Nanobody substitutions against 1-deoxy-D-xylulose-5-phosphate synthase

The target is bacterial 1-deoxy-D-xylulose-5-phosphate synthase; the sequence shown may be one domain of it: MTKLRDGNDVAIFGSGIMVSKALEAAKALELEGISVRVLNISTIKPLDREAVIRYASGVDAIVTAEEHTIIGGIGSAVVEALRGVSHAPVEFVGVPDTFGISAEGYGELLTHFKLTSEEVARTVRTLLKGDKK
The starting nanobody, with residues counted straight along the chain: QVQLVESGGGLVQPGGSLRLSCAASGFTFPYIYFNWYRQVPGQGLEWVTSILNDRNINYADSVKGRFTVSRDNPKSTVSLQMNSLKPEDTGVYYCMARRIGGSGNYHWGQGTQVTVSS

Backbone model:
């Protein structure tokens, strides 16, 4: 796991192409006065639990961003690593587990499932707003 | 206790103008970012503009040249002048405030509805 950007308000854990989307979102959020920490997760077996806890600490929101289904991906791994630890709210950006994803039309699939820097930024804003439901 | 109250929303025709106001209380500092966000139907919160002071103002590309943000520190208010309004500007507009350099509470108002329709 590699930290690509420092930040104190939000932590984004990204994998694959979503790392670049997270970095784009971080630049946009900086204009809003929100500093964003970005982590690249390249390996989830084994995931370094101590690193997840360290990089998730001291922030007001945690987002995971991945281009695959969130079941068995970095979203699940991060939440499991934080089990039993006090942490900020976590939200996922990724594909719902309904159908397989074809390699053809990859860019169209990313747009269809809202795997964009704009959606990463919107997810952050919603978490920071934090209304009770 | 920090409170933000938005006002000035309403129904306006395309091409019209509105001026939103955000009254802030419980703040004692000049170093506070104010932001305007809007909740667009079917989408999450979209950033509109931020202001720290007269020389540190940022706008979303979709509103540049049409919207002007300003603040009046003695009156603890932030204003958003919205000109040349379009239907896509319809939404609930929220004022948000946070302190520079602190692990910050994000203070949000209740929102004010802006509807741009014929």
């Amino acid at each position: 796991m590699t930290k690509l950007r420092d930040g104190n308000d939000v932590a984004i854990f990204g994998s694959g192409i979503m790392v670049s989307k997270a970095l784009e979102a971080a630049k946009a959020l900086e204009l809003e006065g929100i500093s964003v920490r970005v982590l690249n997760i390249s390996t989830i077996k084994p995931l370094d639990r101590e690193a997840v806890i360290r990089y998730a600490s001291g922030v007001d929101a945690i987002v995971t961003a991945e281009e695959h289904t969130i079941i068995g991906g970095i979203g699940s791994a991060v939440v499991e690593a934080l089990r039993g630890v006090s942490h900020a709210p976590v939200e996922f950006v990724g594909v719902p587990d309904t159908f397989g994803i074809s390699a053809e039309g990859y860019g169209e699939l990313l747009t269809h499932f809202k795997l964009t820097s704009e959606e990463v930024a919107r997810t952050v804003r919603t978490l920071l707003k934090g209304d009770k439901k | 206790q920090v409170q933000l109250v938005e006002s000035g929303g309403g129904l306006v025709q395309p091409g019209g103008s509105l001026r939103l106001s955000c009254a802030a209380s419980g703040f004692t500092f000049p170093y506070i970012y104010f932001n305007w966000y809007r909740q667009v139907p079917g989408q999450g919160l979209e950033w509109v503009t931020s202001i720290l002071n007269d020389r540190n103002i940022n706008y979303a590309d979709s509103v540049k040249g049409r919207f002007t943000v300003s603040r009046d520190n003695p009156k603890s208010t932030v204003s958003l002048q919205m000109n040349s309004l379009k239907p896509e500007d319809t939404g609930v507009y929220y004022c948000m405030a946070r302190r520079i350099g602190g692990s910050g509470n994000y203070h949000w108002g209740q929102g004010t509805q802006v509807t741009v329709s014929s």
The structures here are computed rather than measured, and the binding effects, plausible as they may be, are likewise only predictions.

1. R98 sits in the binder's CDR3. What happens if R98V replaces this long, positively charged side chain with a small, greasy one?
Result: The modelled interaction gets much weaker, and the parent sequence stays as it is. In the parent, R98 forms a salt bridge with the target's D9 and hydrogen-bonds to the backbone of its G33. The variant's placement is too uncertain to read new contacts from, but valine has neither charge nor hydrogen-bonding groups in its side chain, so losing both interactions probably explains the drop.

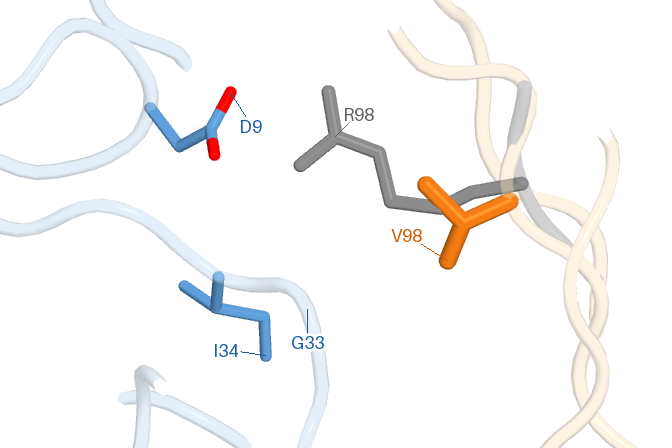
Close-up of R98V near the target's D9, G33 and I34, with the old side chain in gray, the new one in orange and the target's residues in blue; the variant is laid onto the earlier design's pose. Throughout, dashed lines are the polar contacts of just the one model drawn; a bond that most other predictions lack is treated as absent in the text.

2. D54 lies in CDR2. Does D54E, which keeps the negative charge and lengthens the side chain, change anything?
Result: The substitution is predicted to be neutral, and the parent sequence is kept. Neither the aspartate nor the glutamate makes a lasting contact with the target. A side chain that touches nothing, before or after, would be expected to matter little.

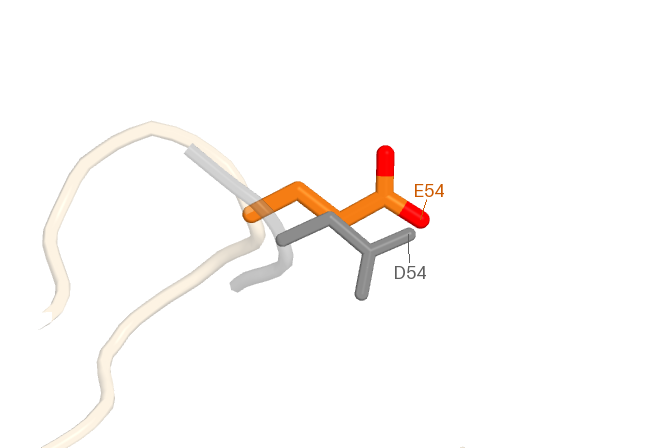
Close-up of D54E in CDR2, where no target residue is close enough to be drawn.

3. S50 is also in CDR2. What if S50D puts a negatively charged side chain in place of this small, neutral one?
Result: S50D is computed to be strongly unfavorable, so the serine stays. In the parent, S50 hydrogen-bonds to the backbone of the target's L31. No dependable pose emerges for the variant, so the fate of that bond is unknown. One likely problem is charge: aspartate would bring a negative group close to the target's own acidic E32.

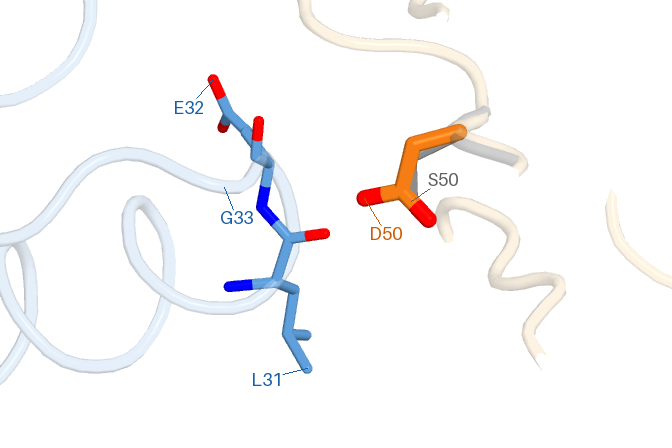
Close-up of S50D near the target's L31, E32 and G33, with the variant laid onto the earlier design's pose.

4. Two CDR1 positions now change together, as Y33K + N35I. Can a new positive charge at 33 pair well with a greasy side chain at 35?
Result: The variant heavily underperforms the parent sequence in silico and is not carried forward. Y33 had packed against the target's G33; K33 instead gains a salt bridge with D9 and a hydrogen bond to the backbone of G33. N35 had both packed against E32 and hydrogen-bonded to its backbone; I35 packs against E32 and G33 but loses the bond. Elsewhere, the binder's Y37 no longer packs on E32, and S50 shifts its hydrogen bond from the backbone of L31 to that of E32. Isoleucine's inability to hydrogen-bond through its side chain may contribute, but the pair cannot be separated.

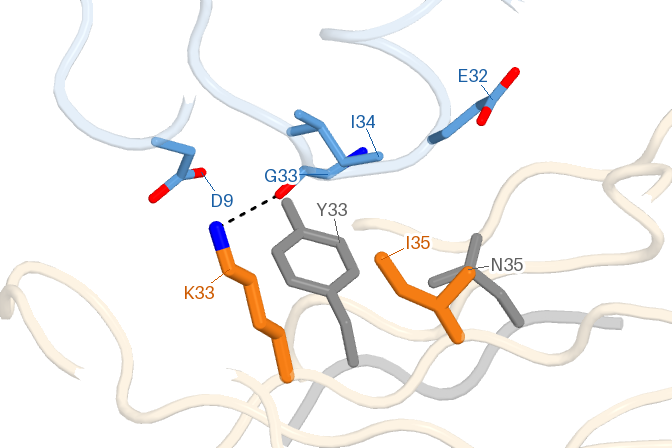
Close-up of Y33K + N35I near the target's D9, E32, G33 and I34.

5. Position 35 can be tested alone. Would N35K, offering a positive charge near the target's acidic E32, be welcome?
Result: The predicted effect is strongly negative, and N35 remains in the parent sequence. N35 packs against E32 and hydrogen-bonds to its backbone, whereas the model gives no trustworthy arrangement for K35. Opposite charges might have been expected to help, so the longer lysine may simply fit poorly where the compact asparagine sits.

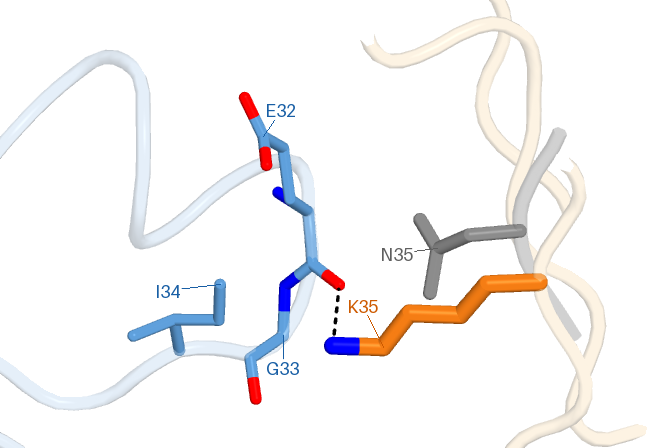
Close-up of N35K near the target's E32, G33 and I34.

6. Y106 is in CDR3. Since it lies near two target aspartates, could Y106K turn that closeness into charge pairing?
Result: The modelled interaction weakens greatly, and the parent sequence is unchanged. Y106 hydrogen-bonds to the target's D9 and D60 and packs on D60 and L128. The lysine variant yields no reliable pose, so whether it reaches either aspartate cannot be said. Lysine lacks an aromatic ring, and the loss of that broad surface is a plausible cause.

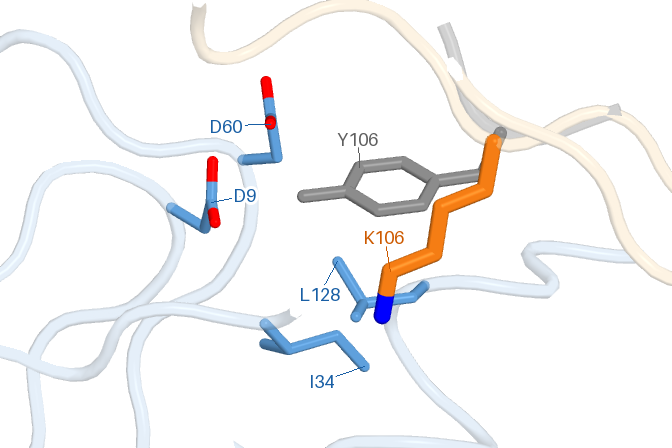
Close-up of Y106K near the target's D9, I34, D60 and L128, with the variant laid onto the earlier design's pose.

7. What if the ring at 106 stays and only its hydroxyl goes, as in Y106F?
Result: Y106F is predicted to be beneficial, by a plain margin, and becomes part of the new parent sequence. The hydrogen bonds to the target's D9 and D60 disappear, but F106 packs against D9, I34, D60 and L128, a wider set of neighbors than the tyrosine had. The gain suggests that nonpolar ring contact is worth more here than those two hydrogen bonds.

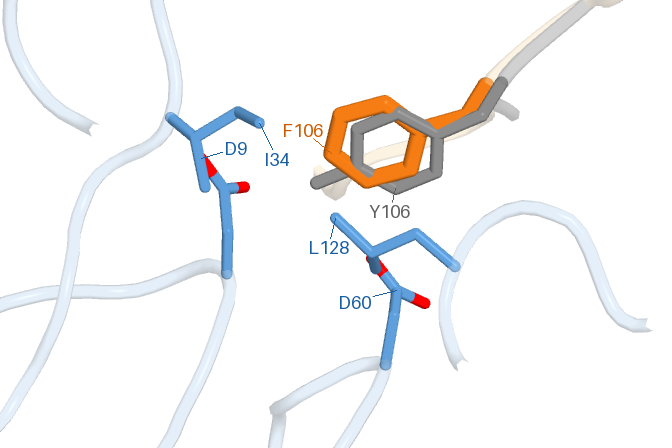
Close-up of Y106F near the target's D9, I34, D60 and L128.

8. With F106 in place, could F106R do better by combining a long side chain with a positive charge?
Result: It falls far behind the parent sequence in silico, so F106 stays. R106 does form salt bridges with the target's D9 and D60, yet it packs only on L128, giving up the phenylalanine's packing on D9, I34 and D60. The binder's N35 and Y37 also stop packing on E32. Charge pairing apparently does not make up for the lost aromatic contact.

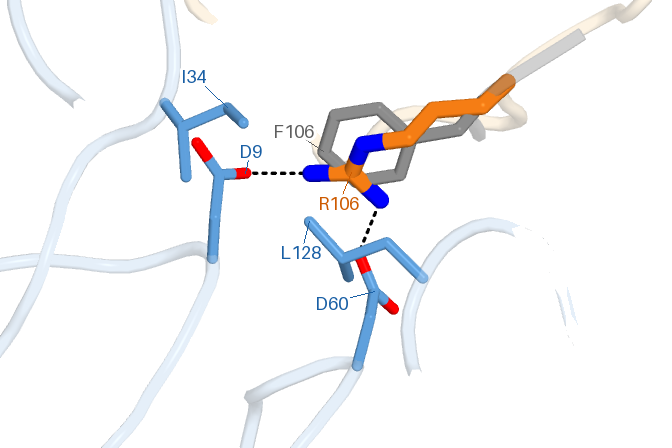
Close-up of F106R near the target's D9, I34, D60 and L128.

9. Is any greasy side chain enough at 106? The next variant, N58Q + F106L, asks this while also lengthening a CDR2 side chain.
Result: The pair is computed to be very unfavorable, and neither substitution is kept. L106 packs on the target's L128 alone, where F106 had also covered D9, I34 and D60. N58 had only grazed L31, and Q58 makes no stable contact. The binder's M96 gains packing on I34, but W47 loses its packing on L31 and S50 its hydrogen bond to the L31 backbone. Leucine's smaller, ringless side chain may be part of the trouble, though the blame cannot be divided.

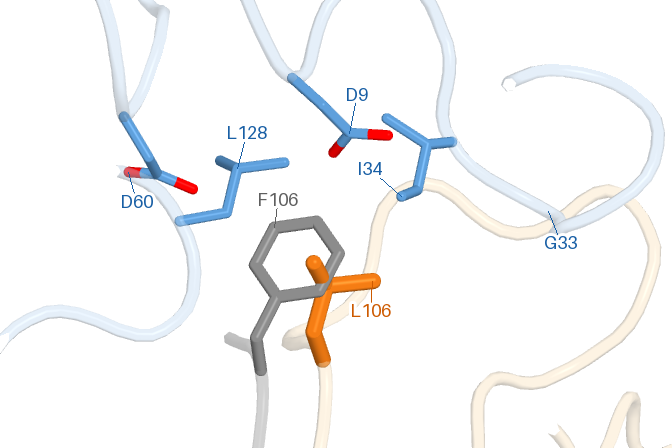
Close-up of F106L, from the variant N58Q + F106L, near the target's D9, G33, I34, D60 and L128.

10. G104, in CDR3, has no side chain to offer. Does G104R gain from adding a long, charged one?
Result: The variant is predicted to perform about as well as the parent sequence, which therefore stays. G104 makes only slight contact with the target's D60. R104 packs on G58 and D60 and hydrogen-bonds to the backbone of G58, while the binder's W47 loses its packing on L31. That loss may offset the gains, but the contacts do not settle the matter.

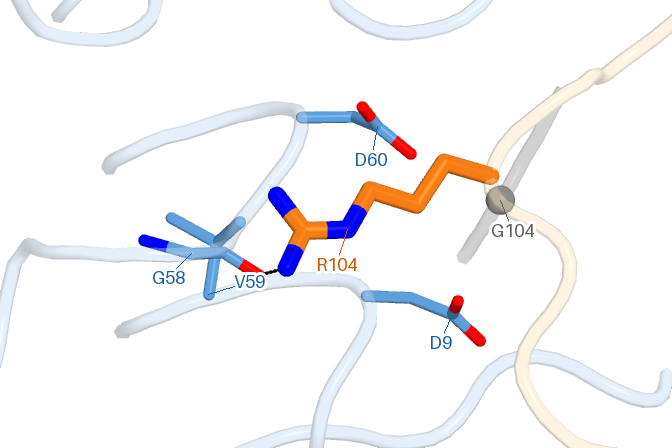
Close-up of G104R near the target's D9, G58, V59 and D60.

11. What follows from Y33F + N58D, which removes a hydroxyl in CDR1 and adds a negative charge in CDR2?
Result: The modelled interaction becomes far weaker, and both parent residues remain. Y33 packs on the target's E32 and G33, and N58 lightly touches L31. Neither replacement can be placed with confidence. An added negative charge in the neighborhood of E32 could be harmful, but the two substitutions were not tested apart.

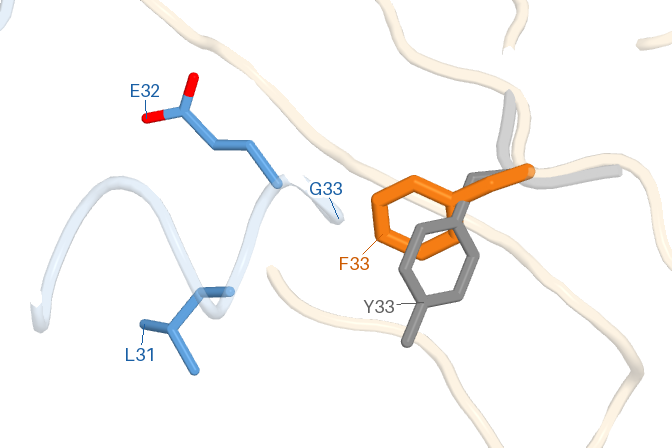
Close-up of Y33F, from the variant Y33F + N58D, near the target's L31, E32 and G33, laid onto the earlier design's pose.

12. Can larger side chains serve at two positions that hydrogen-bond to the target's backbone? The variant is N35R + S50Y, in CDR1 and CDR2.
Result: This combination is predicted to be severely deleterious, so the parent sequence is retained. N35 packs on E32 and hydrogen-bonds to its backbone; S50 does the same kind of bonding with L31. The model finds no convincing pose for R35 or Y50. Both are much bulkier than what they replace, so crowding is a reasonable suspicion, though not one that can be pinned on either.

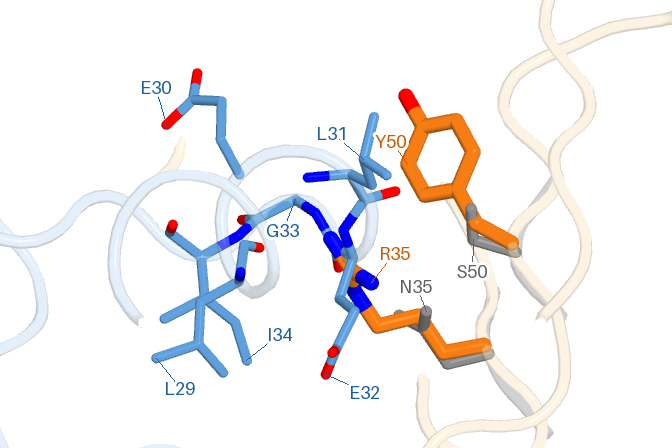
Close-up of N35R + S50Y near the target's L29, E30, L31, E32, G33 and I34, laid onto the earlier design's pose.

13. What if Y33N shrinks a CDR1 side chain while R98K swaps one positive charge for another in CDR3?
Result: The pair outperforms the parent sequence in silico, plainly so, and both substitutions are carried forward. N33 only brushes the target's G33, where Y33 packed on E32 and G33. K98 keeps the salt bridge with D9. The binder's N58 gains a hydrogen bond to the backbone of L31 and W108 gains packing on L128, while L45 loses its backbone hydrogen bond to R125 and W47 its packing on L31. The preserved charge fits the result, but neither substitution can claim the gain alone.

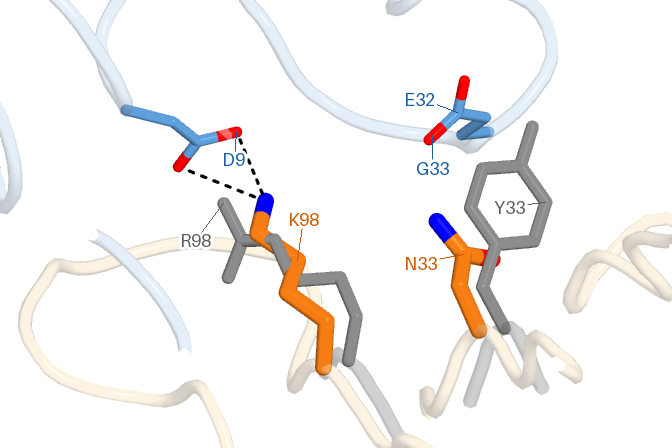
Close-up of Y33N + R98K near the target's D9, E32 and G33.

14. Histidine can also form hydrogen bonds. Is N35H therefore a safe exchange in CDR1?
Result: No; the predicted effect is strongly negative, and N35 stays. H35 keeps the hydrogen bond to the backbone of the target's E32 but loses the packing on that residue. Around it, the binder's Y37 stops packing on E32, S50 loses its hydrogen bond to the L31 backbone, and N58 loses its packing on L31. The larger ring may disturb its surroundings, since keeping one bond is not enough.

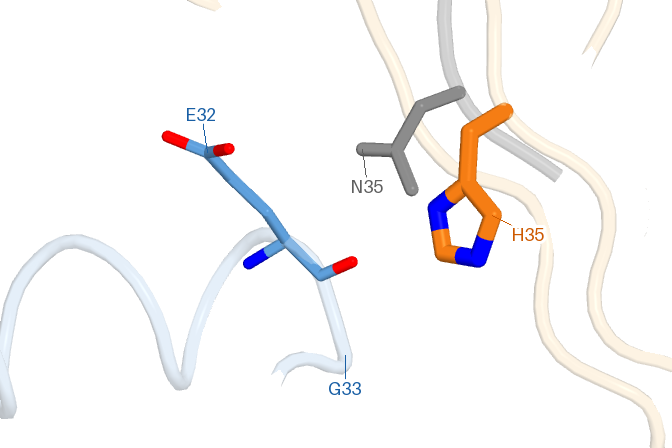
Close-up of N35H near the target's E32 and G33.

15. Would an aromatic side chain now help at position 33? The variant is N33F + M96I, the second substitution being in CDR3.
Result: It underperforms the parent sequence by a wide margin, and neither substitution is adopted. F33 packs on the target's E32 and G33, which N33 barely reaches, and K98 gains a hydrogen bond to the backbone of G33. Against this, N58 loses its hydrogen bond to the L31 backbone and F106 its packing on D60. M96 had lightly touched I34; I96 has no firm contact. The losses may outweigh the gains, but the two changes remain entangled.

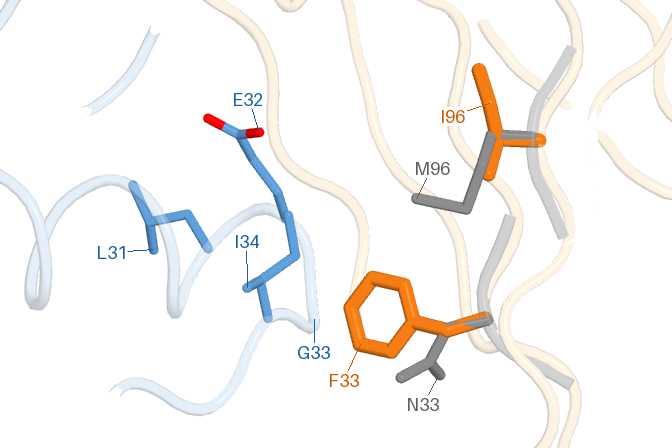
Close-up of N33F + M96I near the target's L31, E32, G33 and I34.

16. If a ring suits position 106, does the larger one of F106W suit it better?
Result: The substitution is computed to be neutral, leaving the parent sequence in place. W106 packs on the same four target residues, D9, I34, D60 and L128, and adds a hydrogen bond to D60. The binder's W47 and L52 gain packing on L31 and G33, but K98 loses its salt bridge with D9 and W108 its packing on L128. These gains and losses may roughly cancel.

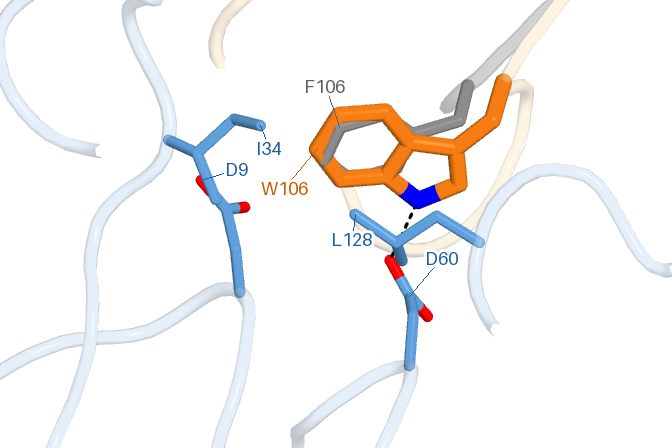
Close-up of F106W near the target's D9, I34, D60 and L128.

The best design overall carries Y33N, R98K and Y106F, and its modelled interaction is far stronger than that of the starting nanobody: QVQLVESGGGLVQPGGSLRLSCAASGFTFPYINFNWYRQVPGQGLEWVTSILNDRNINYADSVKGRFTVSRDNPKSTVSLQMNSLKPEDTGVYYCMAKRIGGSGNFHWGQGTQVTVSS

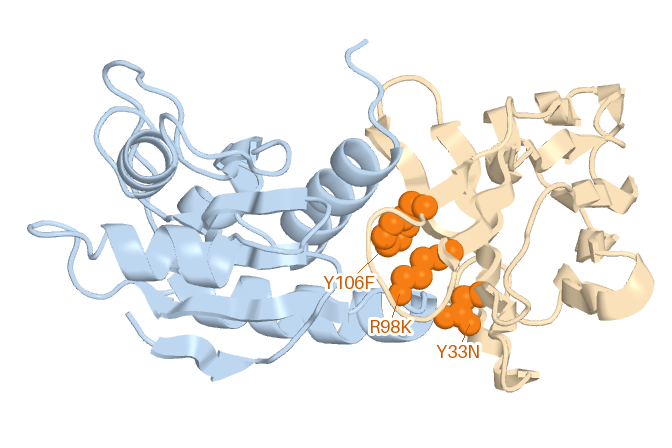
The whole final complex, with the target in pale blue, the binder in pale orange and the side chains that differ from the start as orange spheres.

What, then, does this target want from a binder? The predictions favor an aromatic side chain at 106, resting on the target's D9, I34, D60 and L128. Phenylalanine beats tyrosine, tryptophan matches phenylalanine, and lysine and arginine fail despite the nearby acids; leucine failed too, though only alongside N58Q. At 98 they favor a positive charge facing D9: arginine and lysine both serve, while valine does not.

At 35, asparagine is best kept for its contacts with E32, since lysine and histidine each fail alone. At 50, a small, neutral serine suits the L31 backbone, and aspartate is to be avoided. Position 33 appears to tolerate a small, polar asparagine with little contact, and N58 looks worth keeping, but the evidence at both comes only from combined substitutions. Positions 54 and 104 seem permissive to the single changes tried. The broader lesson is that a new salt bridge or hydrogen bond is not expected to help if it costs the packing and backbone contacts already in place.